# Designing a minibinder for a fungal thioredoxin-like protein

The target is a thioredoxin-like protein from sordariomyceta, and the sequence shown may represent just one of its domains.

Target sequence: MFRFHKPLDVITLFHKASSPTSVRLAAVLQQRSAAATEASTEDKPGRPEFKLEITENPPTPEQLQTILEYAGSKRISTIVRGATNQAEALRKFKESPDNFIRPVVVDWNNGQARAGENESEILKMLDSVRN

The binder is a helical miniprotein of 86 residues.

Starting binder: SSRAEEVYREWARLAREEGLKVTPNVRKFFYMVIEAYERYKGLSEAELIRRLEEKIHKAALYVGLNSYPAVDYGNIFYDLVMALDN

Predicted starting complex, target first:
């Protein structure tokens, strides 16, 4: 018997308010979130509705492990300063959460994570999910 | 071992039978959910389900777990604890 229902998909921006790149990305993501909600409300085709979470908090260690898995080994150094593999990244993050390089965008449900300086890749990531 | 650990072992067995992975993050998700269950099981079933659903969603996000399998993990958990306690 099914007791619990799936929430909306969640996309998290690990935001750095002092970064112009991060501020621009937040605006783009907010616009995309509003567009997805509007399309869903009007029952129109497009990207499915999602909850956008914007936070300046670092990820939890568990979240970081998932972020690194989603980003892939080639992108680890774009997520954690000075790290070339997952074990090193987790260690450096434990030493200082400031080693986590914001902004980072994560689509938890579709298994993707990207450093925010790759805006075109982030937009492609978002646009790859359709109804 | 504690009661939570014994429930975890049976829950993990059931989850694997459903084809779900049981990882350290999933274990942490389980312990967050059973803690909430123990706290709220004295409430009405409707209120218990509402609070557990909220906790399942939040715990999944906290451990970086995809929300789709998190609901499956949650349903297995609920059926198990209701069978054990009722």
């Amino acid at each position: 018997m099914f007791r619990f229902h799936k929430p909306l998909d969640v996309i998290t921006l690990f935001h750095k308010a002092s970064s112009p790149t991060s501020v621009r990305l937040a605006a783009v993501l907010q616009q995309r979130s509003a567009a997805a909600t509007e399309a869903s409300t009007e029952d129109k085709p497009g990207r499915p509705e999602f909850k956008l979470e914007i936070t300046e908090n670092p990820p939890t260690p568990e979240q970081l492990q998932t972020i690194l898995e989603y980003a892939g080994s080639k992108r680890i150094s774009t997520i954690v300063r000075g790290a070339t593999n997952q074990a090193e990244a987790l260690r450096k993050f434990k030493e200082s959460p400031d080693n986590f390089i914001r902004p980072v965008v994560v689509d938890w449900n579709n298994g993707q994570a990207r450093a925010g300086e790759n805006e075109s890749e982030i937009l492609k990531m978002l646009d790859s999910v359709r109804n | 071992s504690s009661r939570a650990e014994e429930v975890y072992r049976e829950w993990a067995r059931l989850a694997r039978e459903e084809g779900l992975k049981v990882t350290p993050n999933v274990r942490k998700f389980f312990y967050m959910v059973i803690e909430a269950y123990e706290r709220y099981k004295g409430l009405s079933e409707a209120e218990l389900i509402r609070r557990l659903e909220e906790k399942i969603h939040k715990a999944a996000l906290y451990v970086g777990l995809n929300s789709y399998p998190a609901v499956d993990y949650g349903n297995i958990f609920y059926d198990l604890v209701m069978a054990l306690d009722n």

The target's site includes its N-terminal loop from M1 to D9, the neighboring strand residues V10, T12 and E53, and a loop carrying W108 and N109. It extends past T60 to a helix presenting E62, Q63, Q65 and T66.

All structures and changes in binding described here are computed predictions, not measurements. Each variant is compared with its parent, the best design up to that point. Changes always refer to binder residues.

## 1. H57->Q

What happens when glutamine replaces H57 in the binder's third helix?

Result: Computed binding goes down. The histidine rests against target P7 and hydrogen-bonds to the backbone of target H5. Glutamine keeps only the proline contact, so the missing bond may be the cost in this parent. H57 stays.

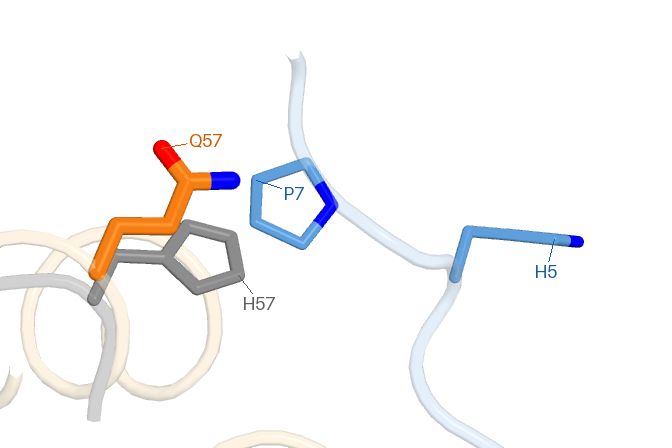
H57->Q beside target H5 and P7, with the old side chain gray, the new one orange and target residues blue. Each close-up shows one of several predicted models, with close polar atoms joined by dashes; a bond that most other predictions lack is treated as absent in the text.

## 2. H57->N and Y62->L

How does the third helix fare with asparagine at 57 and leucine at 62?

Result: The pair is predicted to impair binding and is dropped. Asparagine reaches target P7 but makes no bond to target H5. Leucine preserves the backbone hydrogen bond to target T60 while giving up the tyrosine's packing against that residue. Binder N66 also loses its bond to the backbone of target N109. The effects of the two changes cannot be separated.

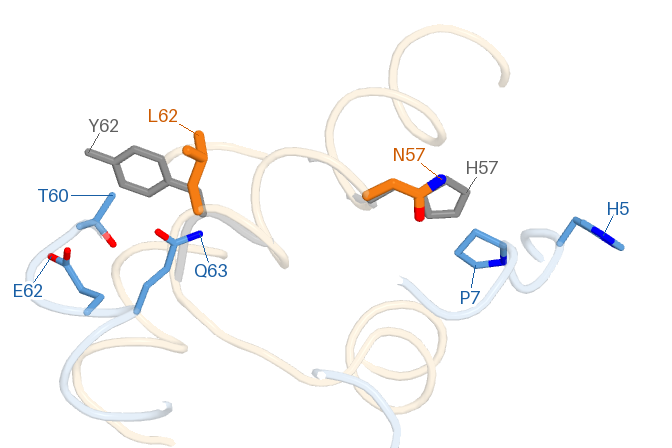
H57->N and Y62->L with target H5, P7, T60, E62 and Q63.

## 3. P69->D

What does aspartate do in place of P69, early in the fourth helix?

Result: The variant is superior by the score and becomes the parent. Neither residue makes steady contact with the target, and binder N66 loses its bond to the backbone of target N109, so the contacts do not explain the gain. Aspartate often suits the start of a helix, where its negative charge complements exposed backbone NH groups, and it may help in that way.

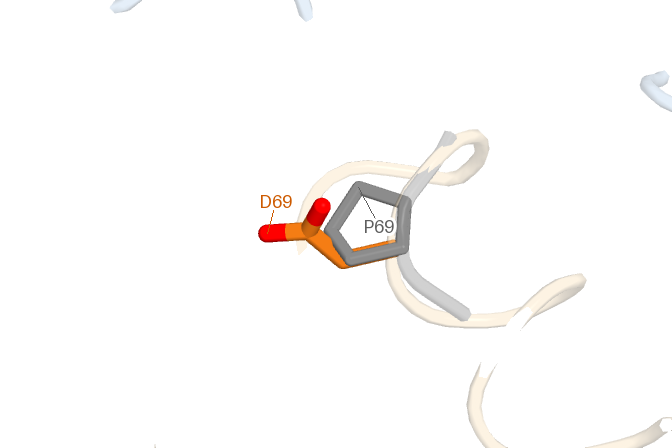
P69->D, with no target residue near enough to draw.

## 4. E17->R

Does reversing a charge in the first helix matter?

Result: The change is predicted to be neutral. Neither glutamate nor arginine engages the target steadily, which probably leaves the interface indifferent to this charge. The parent keeps E17.

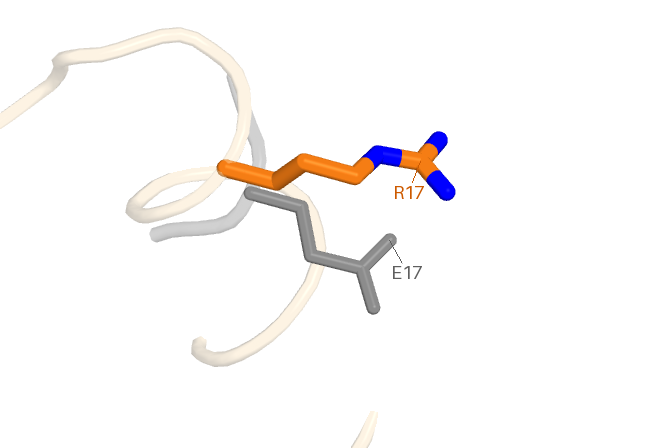
E17->R, with no target residue within drawing range.

## 5. L61->K

What follows from putting lysine at 61, late in the third helix?

Result: The variant is predicted to bind more weakly, and L61 is retained. Leucine lies against the aromatic ring of target W108. Lysine gives up that contact and forms a salt bridge with target E53, while the backbone bond to target Q63 persists. Binder V63 also gains a backbone bond to target T66. The new polar contacts apparently do not repay the lost hydrophobic one, perhaps because charged groups are costly to draw out of water.

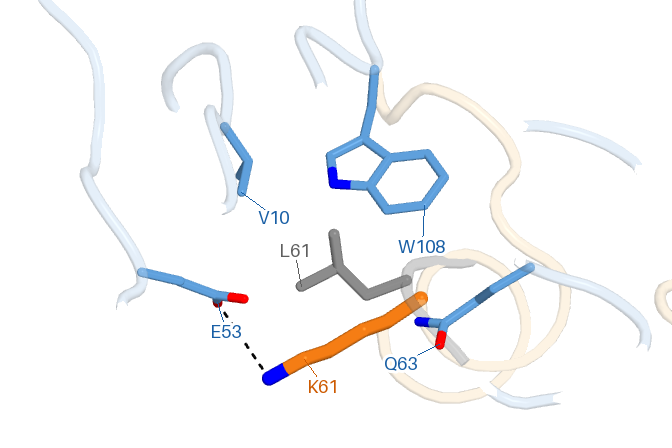
L61->K among target V10, E53, Q63 and W108.

## 6. N75->A and A83->E

What is the effect of alanine at 75 and glutamate at 83, both in the fourth helix?

Result: Computed binding goes up, and both changes are carried forward. Asparagine sits against target F2 and F4 and hydrogen-bonds to the backbone of R3 and F4, whereas alanine only grazes the two rings. Contacts appear around it: binder Y78 meets target F2, binder D79 bonds to the F2 backbone, and binder E53 settles against target H5.

The smaller side chain may let the target's N-terminal loop lie differently along the helix. Position 83 has no steady target contact before or after, but it could still contribute.

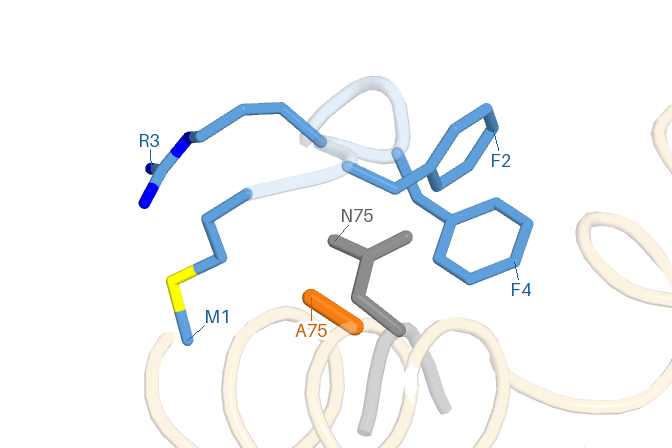
N75->A beside target M1, F2, R3 and F4.

## 7. I76->V

Does shortening the next residue along the helix make a difference?

Result: Computed binding is essentially unchanged, so I76 stays. Isoleucine only brushes target M1. Valine has no steady contact, and binder A75 meets the methionine instead. Little seems to depend on this marginal contact.

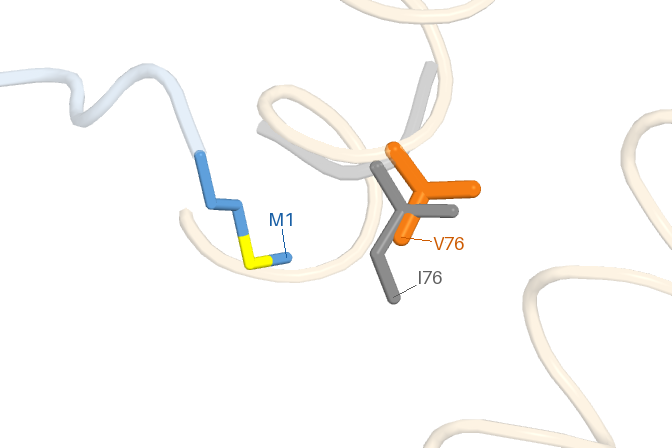
I76->V near target M1.

## 8. A75->V

How does the branched side chain of valine fare at 75?

Result: It is predicted to be strongly deleterious, and alanine remains. Valine makes fuller contact with target F4, but binder D79 loses its hydrogen bond to the backbone of target F2. The extra bulk may displace the loop in this parent, although these contacts alone hardly account for so large a drop.

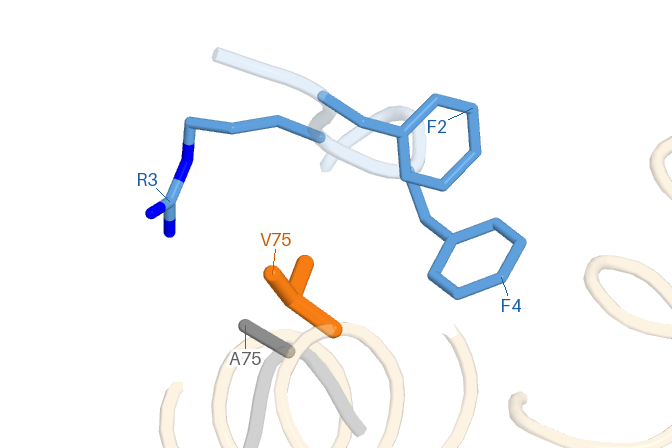
A75->V against target F2, R3 and F4.

## 9. V63->A

What happens when alanine replaces valine at the end of the third helix?

Result: The variant is predicted to bind more tightly and becomes the parent. Valine presses against target E62, while alanine makes only glancing contact with target E62 and T66. The salt bridge from binder K28 to target E62 disappears as well, so added contacts do not explain the gain. Alanine favors helices more than valine does, and its small size may ease the approach to the target's helix.

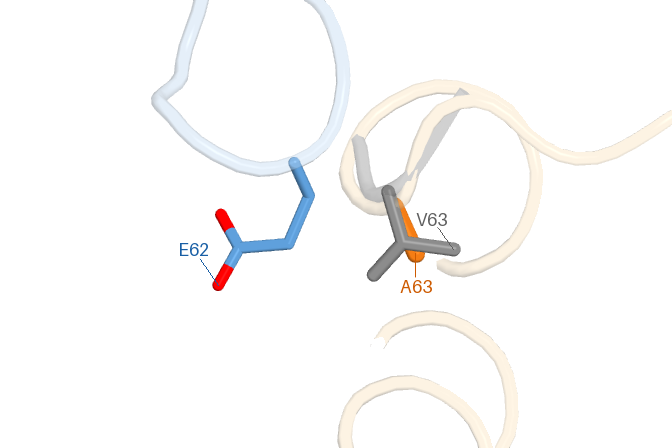
V63->A next to target E62.

## 10. H57->Q

What does glutamine at 57 do in a parent that now carries D69, A75, E83 and A63?

Result: Here it is predicted to improve binding, and it is kept. As in variant 1, it retains the contact with target P7 and gives up the bond to the H5 backbone. This time binder N66 gains packing against target W108 and N109, and binder S67 bonds to the backbone of target L8, while binder Y78 leaves target F4.

The same local trade thus has opposite outcomes in different parents. A small shift in how the binder sits may be responsible, but which earlier change permits it is unknown.

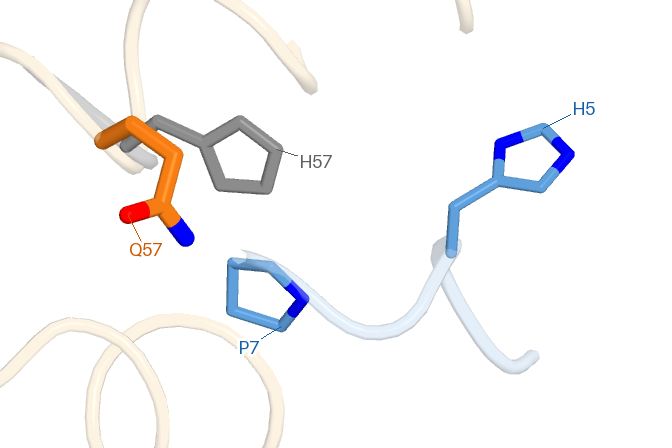
H57->Q in the updated parent, with target H5 and P7.

## 11. A75->V

How does valine at 75 behave with A63 and Q57 in place?

Result: The variant is about level with the parent by the score, and A75 stays. Valine again contacts target F4. Binder V71 loses that ring, and binder D79 loses both its contact with target M1 and its bond to the F2 backbone. That bond also breaks in variant 8, so its loss cannot by itself explain the large penalty there. Valine offers no predicted advantage in either parent.

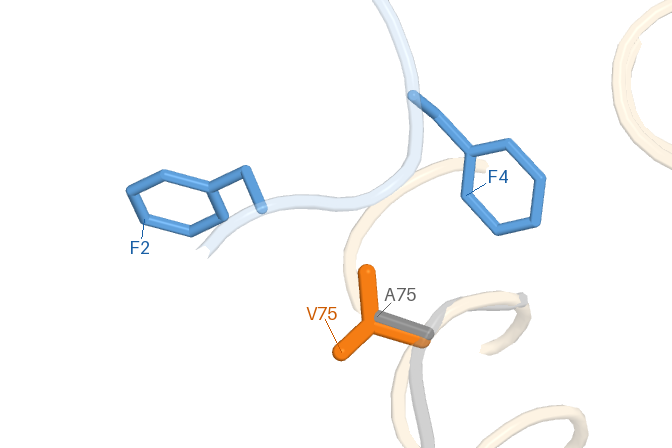
A75->V in the updated parent, with target F2 and F4.

## 12. E53->Q and I56->V

What comes of removing a charge at 53 and trimming 56, both in the third helix?

Result: Computed binding falls, and neither change is kept. Binder E53 lies against target F4 and H5 and hydrogen-bonds to both the backbone and the side chain of H5. Glutamine keeps only the F4 contact. Valine at 56 still reaches F4, as isoleucine does. Losing the hold on H5 is a plausible cause, since a carboxylate is a stronger hydrogen-bond acceptor than an amide, though the smaller valine may share the blame.

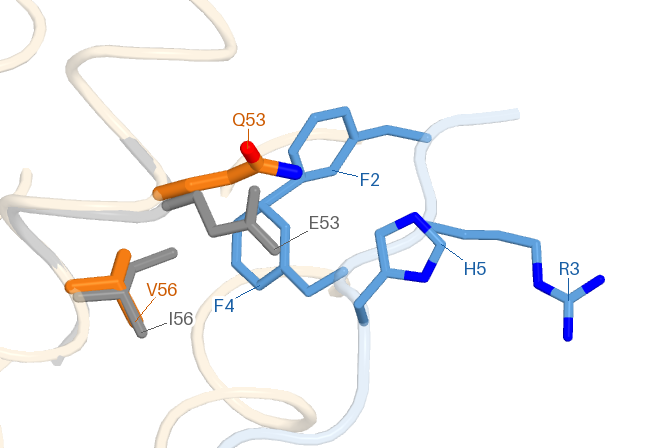
E53->Q and I56->V with target F2, R3, F4 and H5.

## 13. N25->H and Y62->E

What do histidine at 25, in the second helix, and glutamate at 62 do together?

Result: The variant is inferior by the score and is set aside. Binder N25 hydrogen-bonds to target T66 and to the backbone of target E62. Histidine still touches E62 but trades those bonds for packing and a hydrogen bond with target Q65.

Glutamate at binder position 62 keeps the backbone bond to target T60 but loses the tyrosine's packing, as leucine does in variant 2. Either change could be responsible, and the return of the salt bridge between binder K28 and target E62 does not compensate.

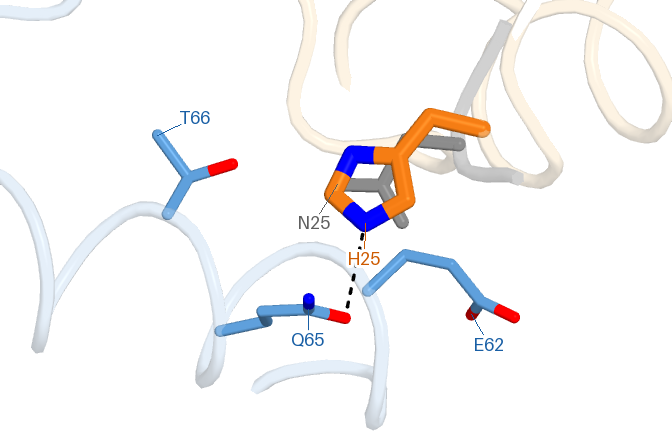
N25->H facing target E62, Q65 and T66.

## 14. A63->V and A75->N

What if positions 63 and 75 both return to their starting residues?

Result: The variant is predicted to bind far more weakly, so both alanines remain. Valine again presses on target E62, and asparagine recovers its bonds to the backbone of target R3 and F4. The binder's K28 salt bridge returns, its I49 meets target F4, and its Y68 meets target N109.

Meanwhile, binder N25 loses its bond to target T66, binder N66 leaves target W108, and binder D79 leaves target M1. The outcome agrees with variants 6 and 9 and suggests that overall fit outweighs individual polar contacts here, without showing how much each position contributes.

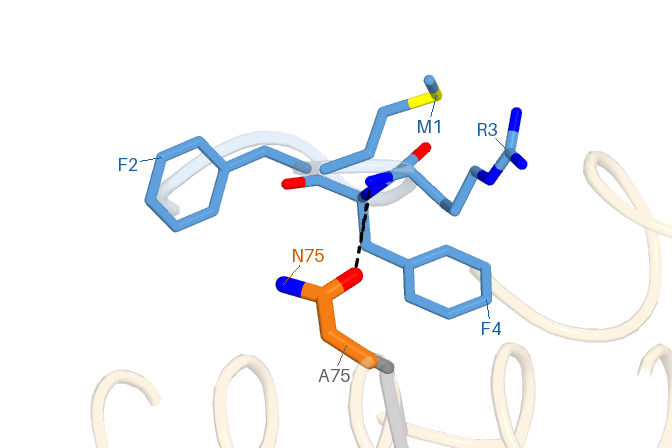
A75->N beside target M1, F2, R3 and F4.

## 15. G64->L

What does leucine do at 64, in the loop between the third and fourth helices?

Result: Computed binding goes down sharply, and G64 is retained. Glycine makes a backbone hydrogen bond to target T66. The leucine variant cannot be placed reliably on the target, so its contacts are unknown. The turn may need backbone angles that glycine adopts easily, or there may be no room for a side chain.

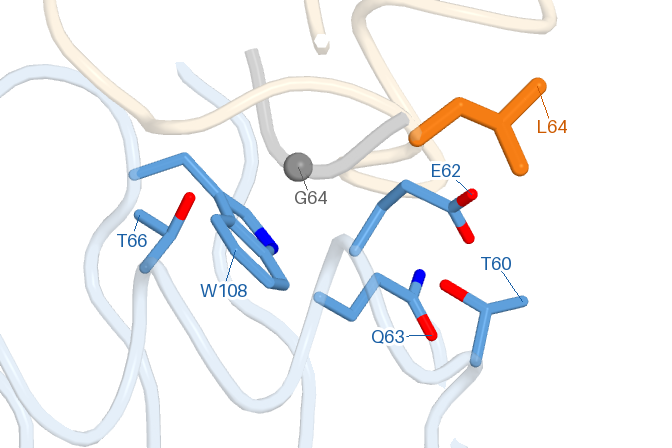
G64->L laid onto the parent's pose, with target T60, E62, Q63, T66 and W108.

## 16. E53->D

What is the effect of shortening the acidic side chain at 53?

Result: The change is predicted to be neutral, and the parent keeps E53. Aspartate loses the packing against target H5 but preserves the hydrogen bonds to it and the contact with F4. Nearby, binder I49 and Y78 shift from target F2 to F4, Y78 also meets target R3, and binder V71 leaves F4. Set beside variant 12, this suggests that the carboxylate matters more than its exact reach.

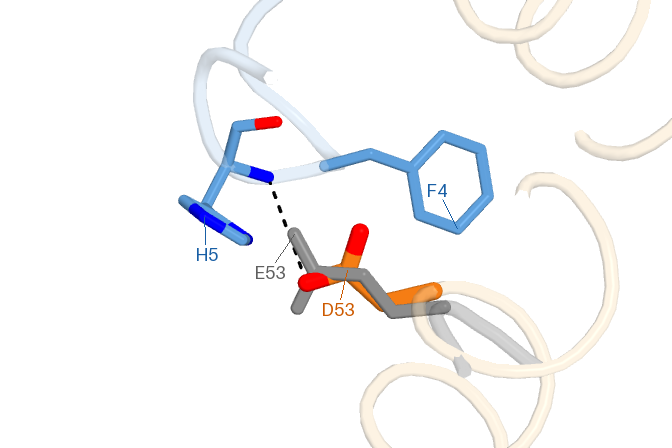
E53->D with target F4 and H5.

## The best design

The best design is variant 10, which carries H57->Q, V63->A, P69->D, N75->A and A83->E. It is far superior to the starting binder by the score, and its interface is predicted with confidence.

Final binder: SSRAEEVYREWARLAREEGLKVTPNVRKFFYMVIEAYERYKGLSEAELIRRLEEKIQKAALYAGLNSYDAVDYGAIFYDLVMELDN

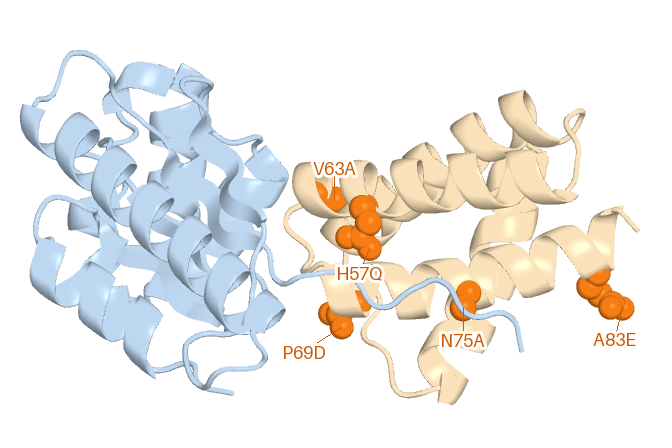
The final complex, with the target pale blue, the binder pale orange and side chains that differ from the start as orange spheres.

## What this target wants from a binder

Along the target's N-terminal loop, the predictions favor nonpolar surfaces with polar anchors beside them. Binder I49 and Y78 meet target F2, while binder I56 and V71 meet target F4. An acidic residue at binder position 53 holds target H5, and binder D79 bonds to the target's F2 backbone. Alanine is the preferred residue at 75, where valine is at best neutral.

In the middle of the site, the favored design sets L61 and N66 against target W108, with S67 bonding to target L8 and N109 and Y68 to target D9. Glutamine at 57, beside target P7, is predicted to help only in the later parent. Aspartate at 69 is favored without any steady target contact.

Near the target's helix, the predictions favor alanine at binder position 63 and glycine at 64. They also support keeping binder N25 for target E62 and T66 and binder Y62 for target T60, although these are changed only in pairs.

The predictions argue against bulk at 63 or 64, against lysine in place of the hydrophobic L61, and against giving up the hydrogen bonds from position 53. An extra salt bridge is no guarantee of better computed binding, and a change that loses in one parent can win in another.